The surface this nanobody covers on the manganese transport regulator from Bacillota is made of two helical patches and the strands between them, where exposed hydrophobic side chains sit among acidic and basic ones.

Target: MTTPSMEDYIEQIYLLIEQKGYARVSDIADSLNVHPSSVTKMVQKLDKDAYLIYEKYRGLILTPQGKKMGKKLVERHALLERFLLNLGVDKDQAIRMLKALNIT

Starting nanobody: EVQLVESGGGLVQPGGSLRLSCTTSTSLSSFNLLGWYRQAPGKQRELVASIKRDGSTYYADSMKGRFTISRDNARNTVFLEMNNLTTEDTAVYYCNAFKVDGYGIEYEYWGQGTQVTVSS

The predicted pose of the binder on its target:
């Protein structure tokens, strides 16, 4: 139920590009369960803050700063998930707990 | 091969100003993003300012109002004007260039760095 943070967007964009080679607004919206207009607003903010480049006809490209942040966030998420699983928390519950800890 | 050469670093008193220059071996318009990073002793390298091909700029919060990034396409040079310097601005400053070619391949280039020391 929480609104995705700027970090949630960067992490998801990083994962989409790693998996597919690109990140479309519609893919990000589906992934984060938000309206495409919310994605467009956040992408514009990330572009202004130099985490990505959003150019008409060229699409969405992570800058070196954006890639560094995305990689760090993915690694942090994976470490925390593994810690919870080692404590005996099942995967679905671990995902819910990690979302609650990243309230944005 | 793309080369970036920084200059303009040095020793300056607190409250002083410096202008850093970064000359590239290729046209500035070939890069999607040009910028300045810095690394203070014992700290991670951090983005200071960047400038896109269209001239729009970004500044890290701590540099706002004190630093100005600009570009001179005719001279293949990117500048960083630094004003009201404090000892916390002491660092090696690096020029950075980022581009994506027509095939989608990404390239990142760094200069050798230029030392800025702010000391009374």
């Amino acid at each position: 139920m929480t609104t995705p943070s700027m970090e949630d967007y960067i992490e998801q964009i990083y994962l989409l590009i790693e998996q597919k080679g690109y990140a479309r607004v519609s893919d990000i919206a589906d992934s984060l369960n938000v309206h495409p207009s919310s994605v467009t607003k956040m992408v514009q903010k990330l572009d202004k803050d130099a985490y990505l480049i959003y150019e008409k006809y060229r699409g969405l490209i992570l800058t070196p700063q954006g890639k560094k942040m995305g990689k760090k966030l993915v690694e942090r998420h994976a470490l925390l998930e593994r810690f919870l699983l080692n404590l005996g928390v099942d995967k679905d519950q671990a995902i819910r707990m990690l979302k609650a800890l990243n309230i944005t | 091969e793309v080369q970036l050469v920084e200059s303009g670093g040095g020793l300056v008193q607190p409250g002083g100003s410096l202008r850093l220059s970064c000359t590239t071996s290729t046209s500035l318009s070939s890069f999607n993003l040009l910028g300045w990073y810095r690394q203070a002793p014992g700290k991670q390298r951090e983005l200071v300012a960047s400038i896109k091909r269209d001239g729009s700029t970004y500044y890290a919060d701590s540099m706002k109002g004190r630093f100005t990034i600009s570009r001179d396409n005719a001279r293949n040079t990117v500048f960083l004007e630094m004003n009201n310097l404090t000892t916390e601005d002491t660092a090696v400053y690096y020029c950075n260039a980022f581009k994506v070619d027509g095939y989608g391949i990404e390239y990142e280039y760094w200069g050798q760095g230029t030392q800025v020391t702010v000391s009374s």

All structures and binding outcomes here are computed, and none has been measured. Numbering runs sequentially along each chain rather than by an antibody scheme. Every mutation is in the binder, and each step is compared with the parent, meaning the best design so far.

The first step is Tyr58Trp in CDR2, where the tyrosine rests against target Asp49 and Ala50. The short version: likely better binding. Tryptophan keeps both contacts and adds a hydrogen bond to the Asp49 backbone, though binder Phe98 loses touch with target Ile53. A broad ring carrying an NH donor probably suits this helix end. Trp58 joins the parent.

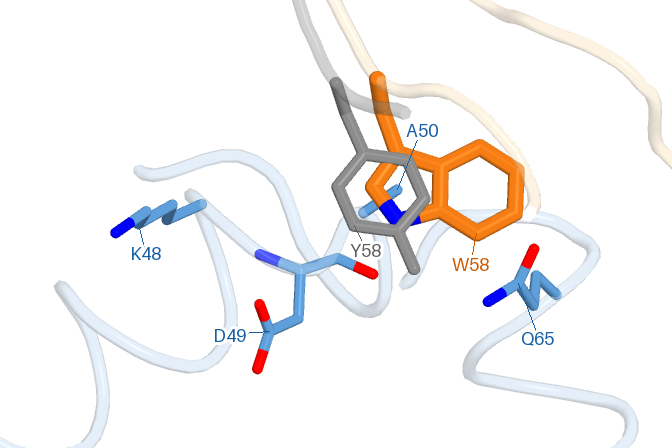
Tyr58Trp beside target Lys48, Asp49, Ala50 and Gln65, with the old side chain gray, the new one orange and target residues blue. These views use one predicted model apiece and draw its polar contacts as dashes; the discussion ignores those that don't recur across predictions.

Lys52Asn changes a CDR2 lysine that forms a salt bridge with target Asp47 and leans on target Ile53. It seems to hurt binding badly in the model. No reliable pose emerges, plausibly because asparagine has neither the charge nor the reach for that bridge.

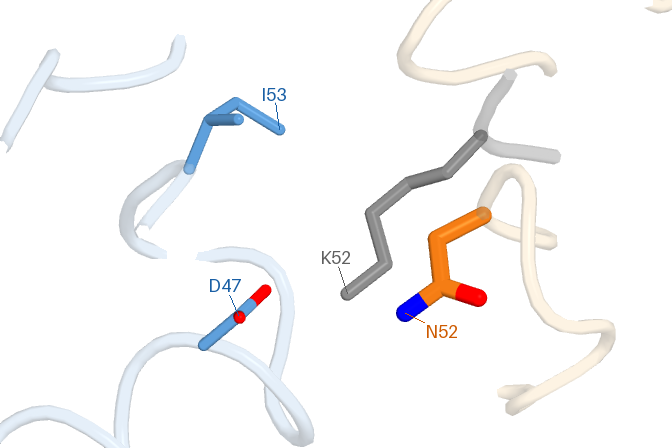
Lys52Asn with target Asp47 and Ile53.

Next come Ser50Val, Trp58Lys and Glu108Ile. Ser50 grazes target Ala50, Trp58 holds target Asp49 and Ala50, and Glu108 in CDR3 lies against target Pro64. The modelled complex shows severely impaired binding and no dependable geometry. Losing the tryptophan ring is a suspect, but the three effects cannot be separated.

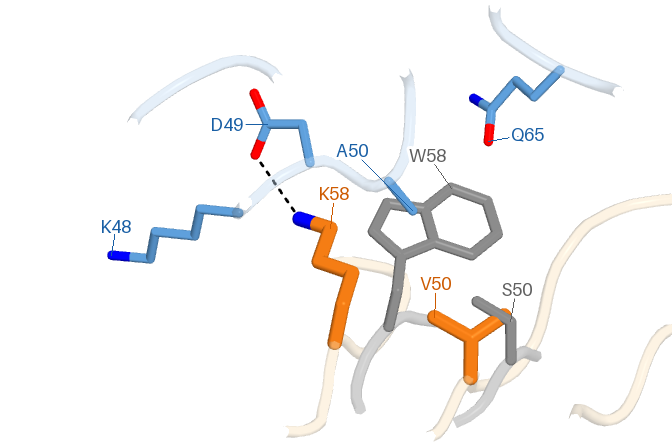
Trp58Lys and Ser50Val with target Lys48, Asp49, Ala50 and Gln65.

Phe98Leu, Tyr103Phe and Gly104Ala all fall in CDR3. Phe98 covers target Ile61, Thr63 and Pro64, while the other two have no lasting contact. Adding these should make binding much weaker. The binder's placement becomes uncertain, perhaps because leucine covers less of that patch, though the other mutations could alter the loop.

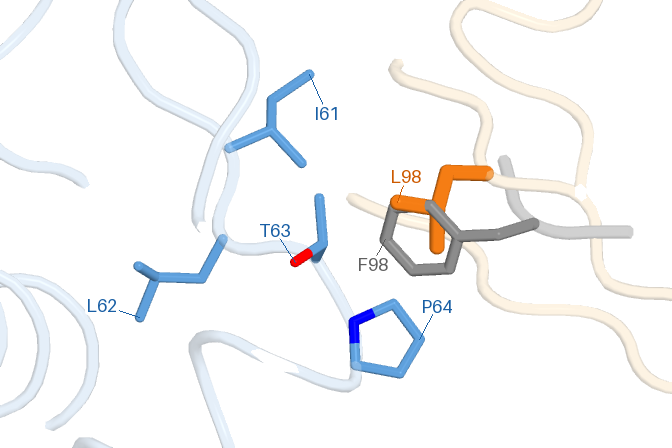
Phe98Leu with target Ile61, Leu62, Thr63 and Pro64.

Another step combines Asn32His and Leu33Phe in CDR1 with Asp101Gly in CDR3. Asn32 brushes target Ile53, Glu55 and Ile61, Leu33 sits on target Thr63, and Asp101 has no stable partner. Together they appear to disfavor predicted binding strongly. Two new rings might crowd CDR1, but without a trustworthy pose that is a guess.

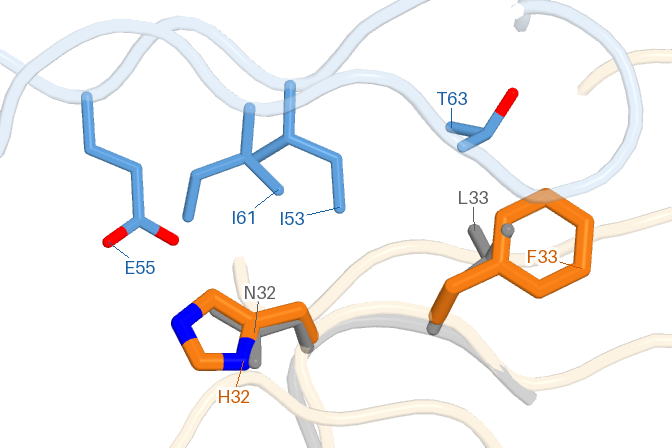
Asn32His and Leu33Phe with target Ile53, Glu55, Ile61 and Thr63.

Phe98Leu returns with Arg53Gln and Gly104Asp. Phe98 lies across target Ile61, Thr63 and Pro64, Arg53 in CDR2 just reaches target Glu55, and Gly104 makes no regular contact. The set is a large predicted loss, with no settled pose. Both sets containing Leu98 fare poorly, although neither isolates it.

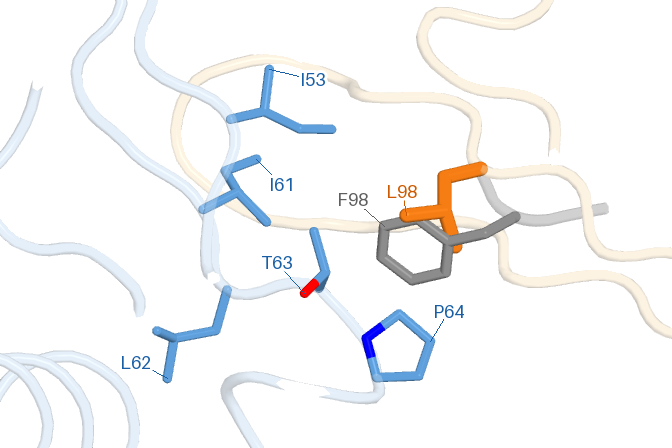
Phe98Leu with target Ile53, Ile61, Leu62, Thr63 and Pro64.

Trp58Phe, Val100Tyr and Glu108Ile change the residues touching target Asp49 and Ala50, Ile61, and Pro64, respectively. In short: likely far worse binding. The model cannot place the binder with confidence. Phenylalanine lacks a side-chain hydrogen-bond donor and tyrosine is much bulkier than valine, but any of the three could be responsible.

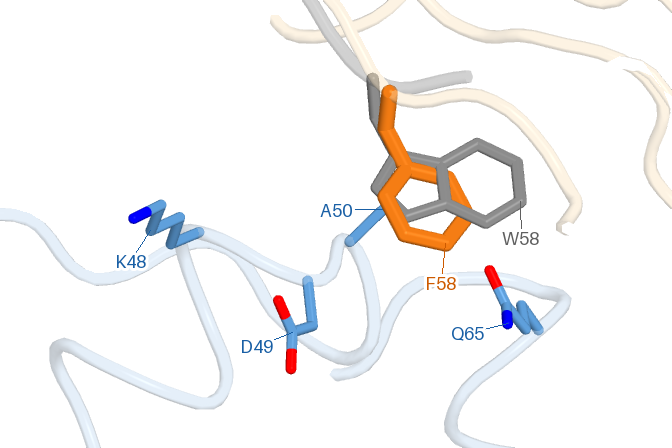
Trp58Phe with target Lys48, Asp49, Ala50 and Gln65.

Phe98Ile alone replaces the ring over target Ile61, Thr63 and Pro64. It seems very damaging to predicted binding and leaves no clear pose. Hydrophobicity by itself is apparently insufficient here, and a broad, flat face may be needed to span all three residues.

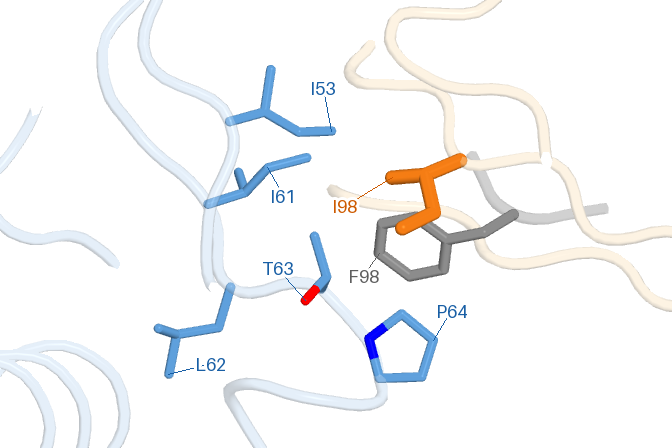
Phe98Ile with target Ile53, Ile61, Leu62, Thr63 and Pro64.

Then come Leu33Ile, Tyr103Asn and Gly104Ile, where only Leu33 has a steady partner, target Thr63. The computed complex shows greatly impaired binding. Ile33 touches target Ala50 and Thr63, Ile104 reaches target Arg58 and Ile61, and Asn103 stays free. Binder Asn32 and Lys52 gain contacts, but Trp58 slips off target Ala50 and Phe98 off target Ile61. The new contacts may come at the expense of more valuable aromatic packing.

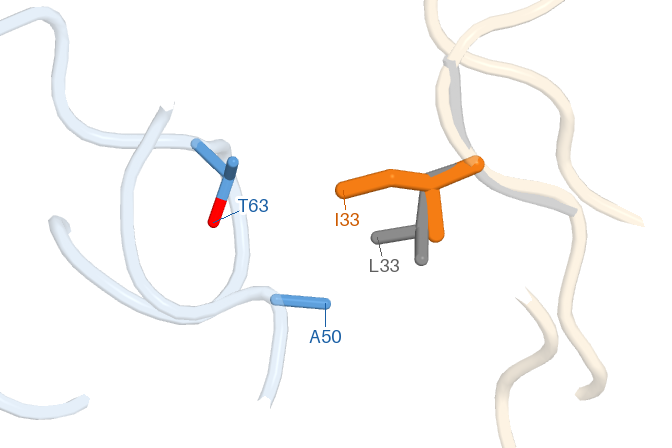
Leu33Ile with target Ala50 and Thr63, the old binder superimposed on the new pose.

Ser50Phe enlarges a CDR2 residue that only skims target Ala50. This should make binding far weaker. No convincing pose results, possibly because there is little room beyond what serine fills.

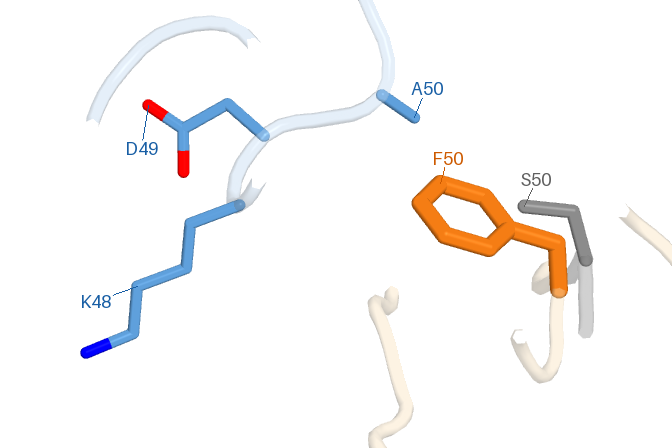
Ser50Phe with target Lys48, Asp49 and Ala50.

Lys52Tyr replaces the lysine that pairs with target Asp47 and touches target Ile53. On its own it appears to disfavor modelled binding heavily, leaving the pose unresolved. Tyrosine and asparagine differ greatly in size but are both neutral, which points to the lost salt bridge.

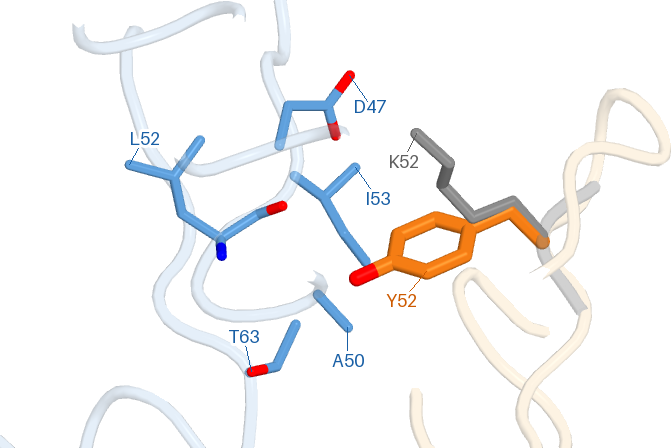
Lys52Tyr laid onto the parent's pose, with target Asp47, Ala50, Leu52, Ile53 and Thr63.

Asn32Lys arrives with Asp101Ala and Tyr103Arg. Asn32 lightly touches target Ile53, Glu55 and Ile61, and the other two have no consistent contacts. This is a major predicted loss, without a credible pose. All three make the binder more positive, which might be unwelcome near target Arg58, but the cause stays open.

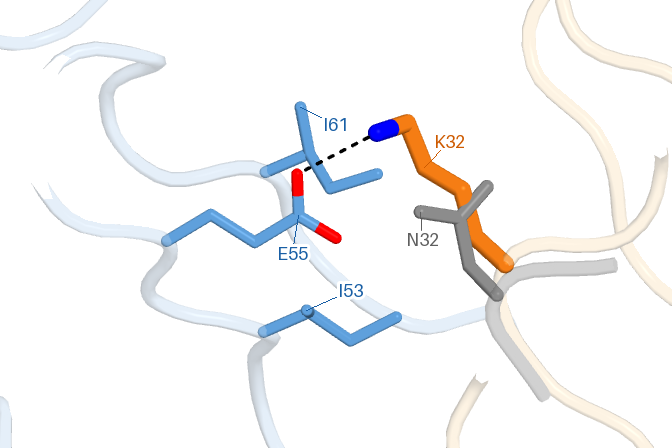
Asn32Lys with target Ile53, Glu55 and Ile61.

Arg53Tyr swaps out the arginine that faintly contacts target Glu55. The verdict: likely much worse binding. No firm pose is found, and so marginal a contact does not explain so large a drop.

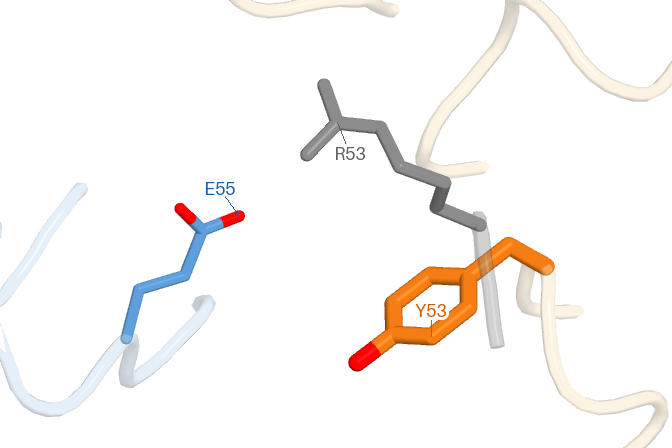
Arg53Tyr with target Glu55.

Trp58His alters the ring that covers target Asp49 and Ala50 and bonds to the Asp49 backbone. It seems to hurt binding in the prediction. Histidine keeps those same interactions, and binder Asn32 and Phe98 even pick up target Ile53. Since tryptophan beats both tyrosine and histidine, its advantage probably combines ring area with the hydrogen bond.

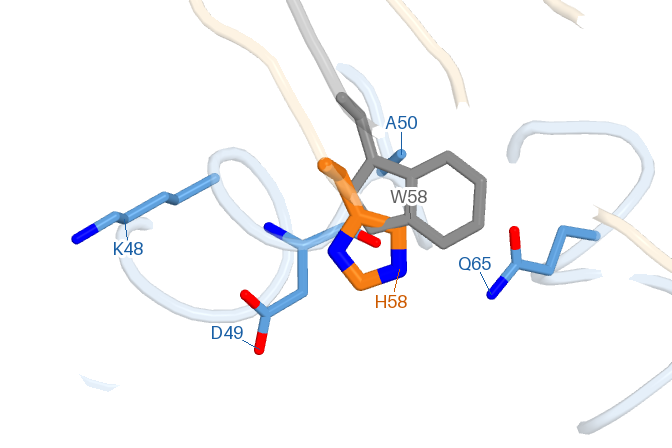
Trp58His with target Lys48, Asp49, Ala50 and Gln65.

Asn32Asp changes the asparagine at the edge of target Ile53, Glu55 and Ile61. The modelled complex shows improved binding. Aspartate forms a salt bridge with target Arg58, and the backbone of binder Val100 gains a hydrogen bond to that arginine. These presumably outweigh repulsion from nearby target Glu55. Asp32 is carried forward.

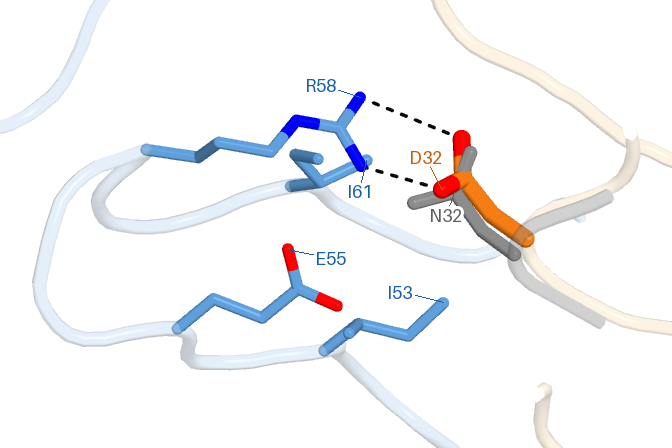
Asn32Asp with target Ile53, Glu55, Arg58 and Ile61.

Tyr103Gly, Ile105Arg and Glu106Arg rework CDR3. The first two positions have no persistent contact, while Glu106 forms a salt bridge with target Lys67. Adding them should make binding tighter. Arg106 hydrogen-bonds to the backbone of target Leu62 and lies along Lys67 despite the like charge. Gly103 and Arg105 remain unengaged, and binder Arg53 loses a salt bridge it makes with target Glu55 in the parent. The backbone bond may compensate, though no mutation can be credited alone. All three enter the parent.

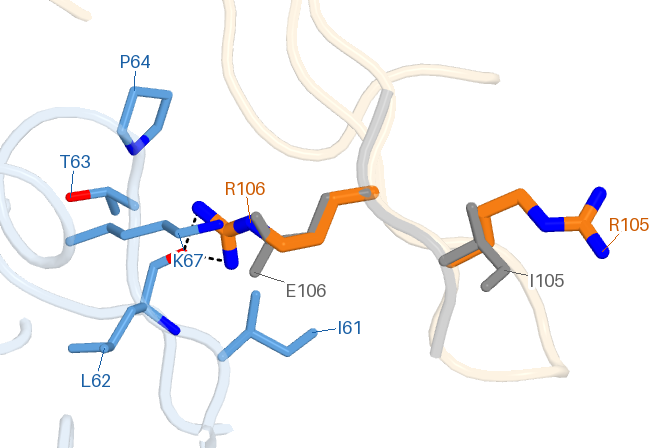
Glu106Arg and Ile105Arg with target Ile61, Leu62, Thr63, Pro64 and Lys67.

Asp32Ile replaces the aspartate that pairs with target Arg58 and sits near target Glu55. By itself it appears to disfavor predicted binding sharply. Isoleucine settles against target Ile53, but that contact seems a poor trade for the salt bridge.

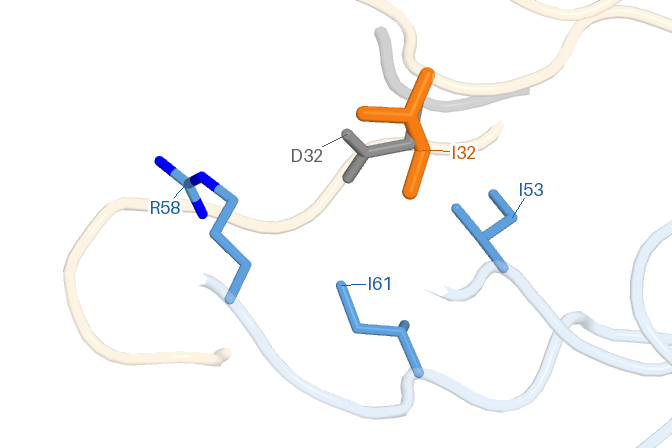
Asp32Ile with target Ile53, Arg58 and Ile61.

The best design overall carries Asn32Asp, Tyr58Trp, Tyr103Gly, Ile105Arg and Glu106Arg. It is predicted to bind far better than the starting nanobody, with moderate confidence in the modelled interface.

Final nanobody: EVQLVESGGGLVQPGGSLRLSCTTSTSLSSFDLLGWYRQAPGKQRELVASIKRDGSTWYADSMKGRFTISRDNARNTVFLEMNNLTTEDTAVYYCNAFKVDGGGRRYEYWGQGTQVTVSS

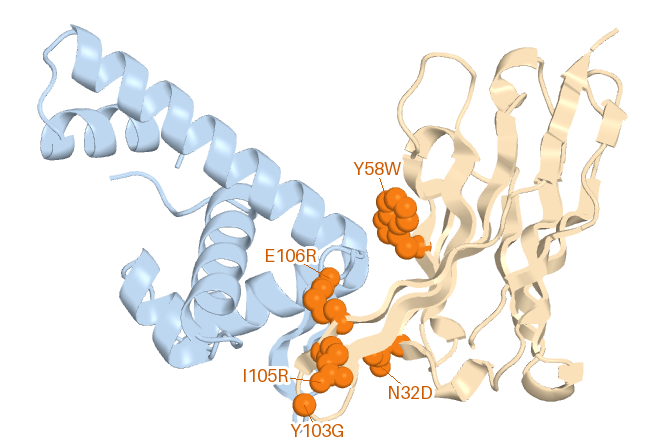
The whole final complex, with the target pale blue, the binder pale orange and side chains that differ from the start as orange spheres.

For this target, the predictions favor two aromatic anchors on the binder: Trp58 against target Asp49 and Ala50, and Phe98 across target Ile61, Thr63 and Pro64. They also favor two charge pairs, binder Lys52 with target Asp47 and binder Asp32 with target Arg58. Arg106, reaching the backbone of target Leu62, is supported only together with Gly103 and Arg105. Binder Leu33, Leu47, Val100 and Glu108 complete the packing on target Thr63, Gln65, Ile61 and Pro64, respectively, though none is tested alone.

In the binder, the predictions argue against a smaller ring at 58, an aliphatic side chain at 98, a neutral one at 52, a hydrophobic one at 32, and large aromatics at 50 or 53. Extra contacts do not by themselves mean better predicted binding, least of all when the aromatic anchors lose some of theirs.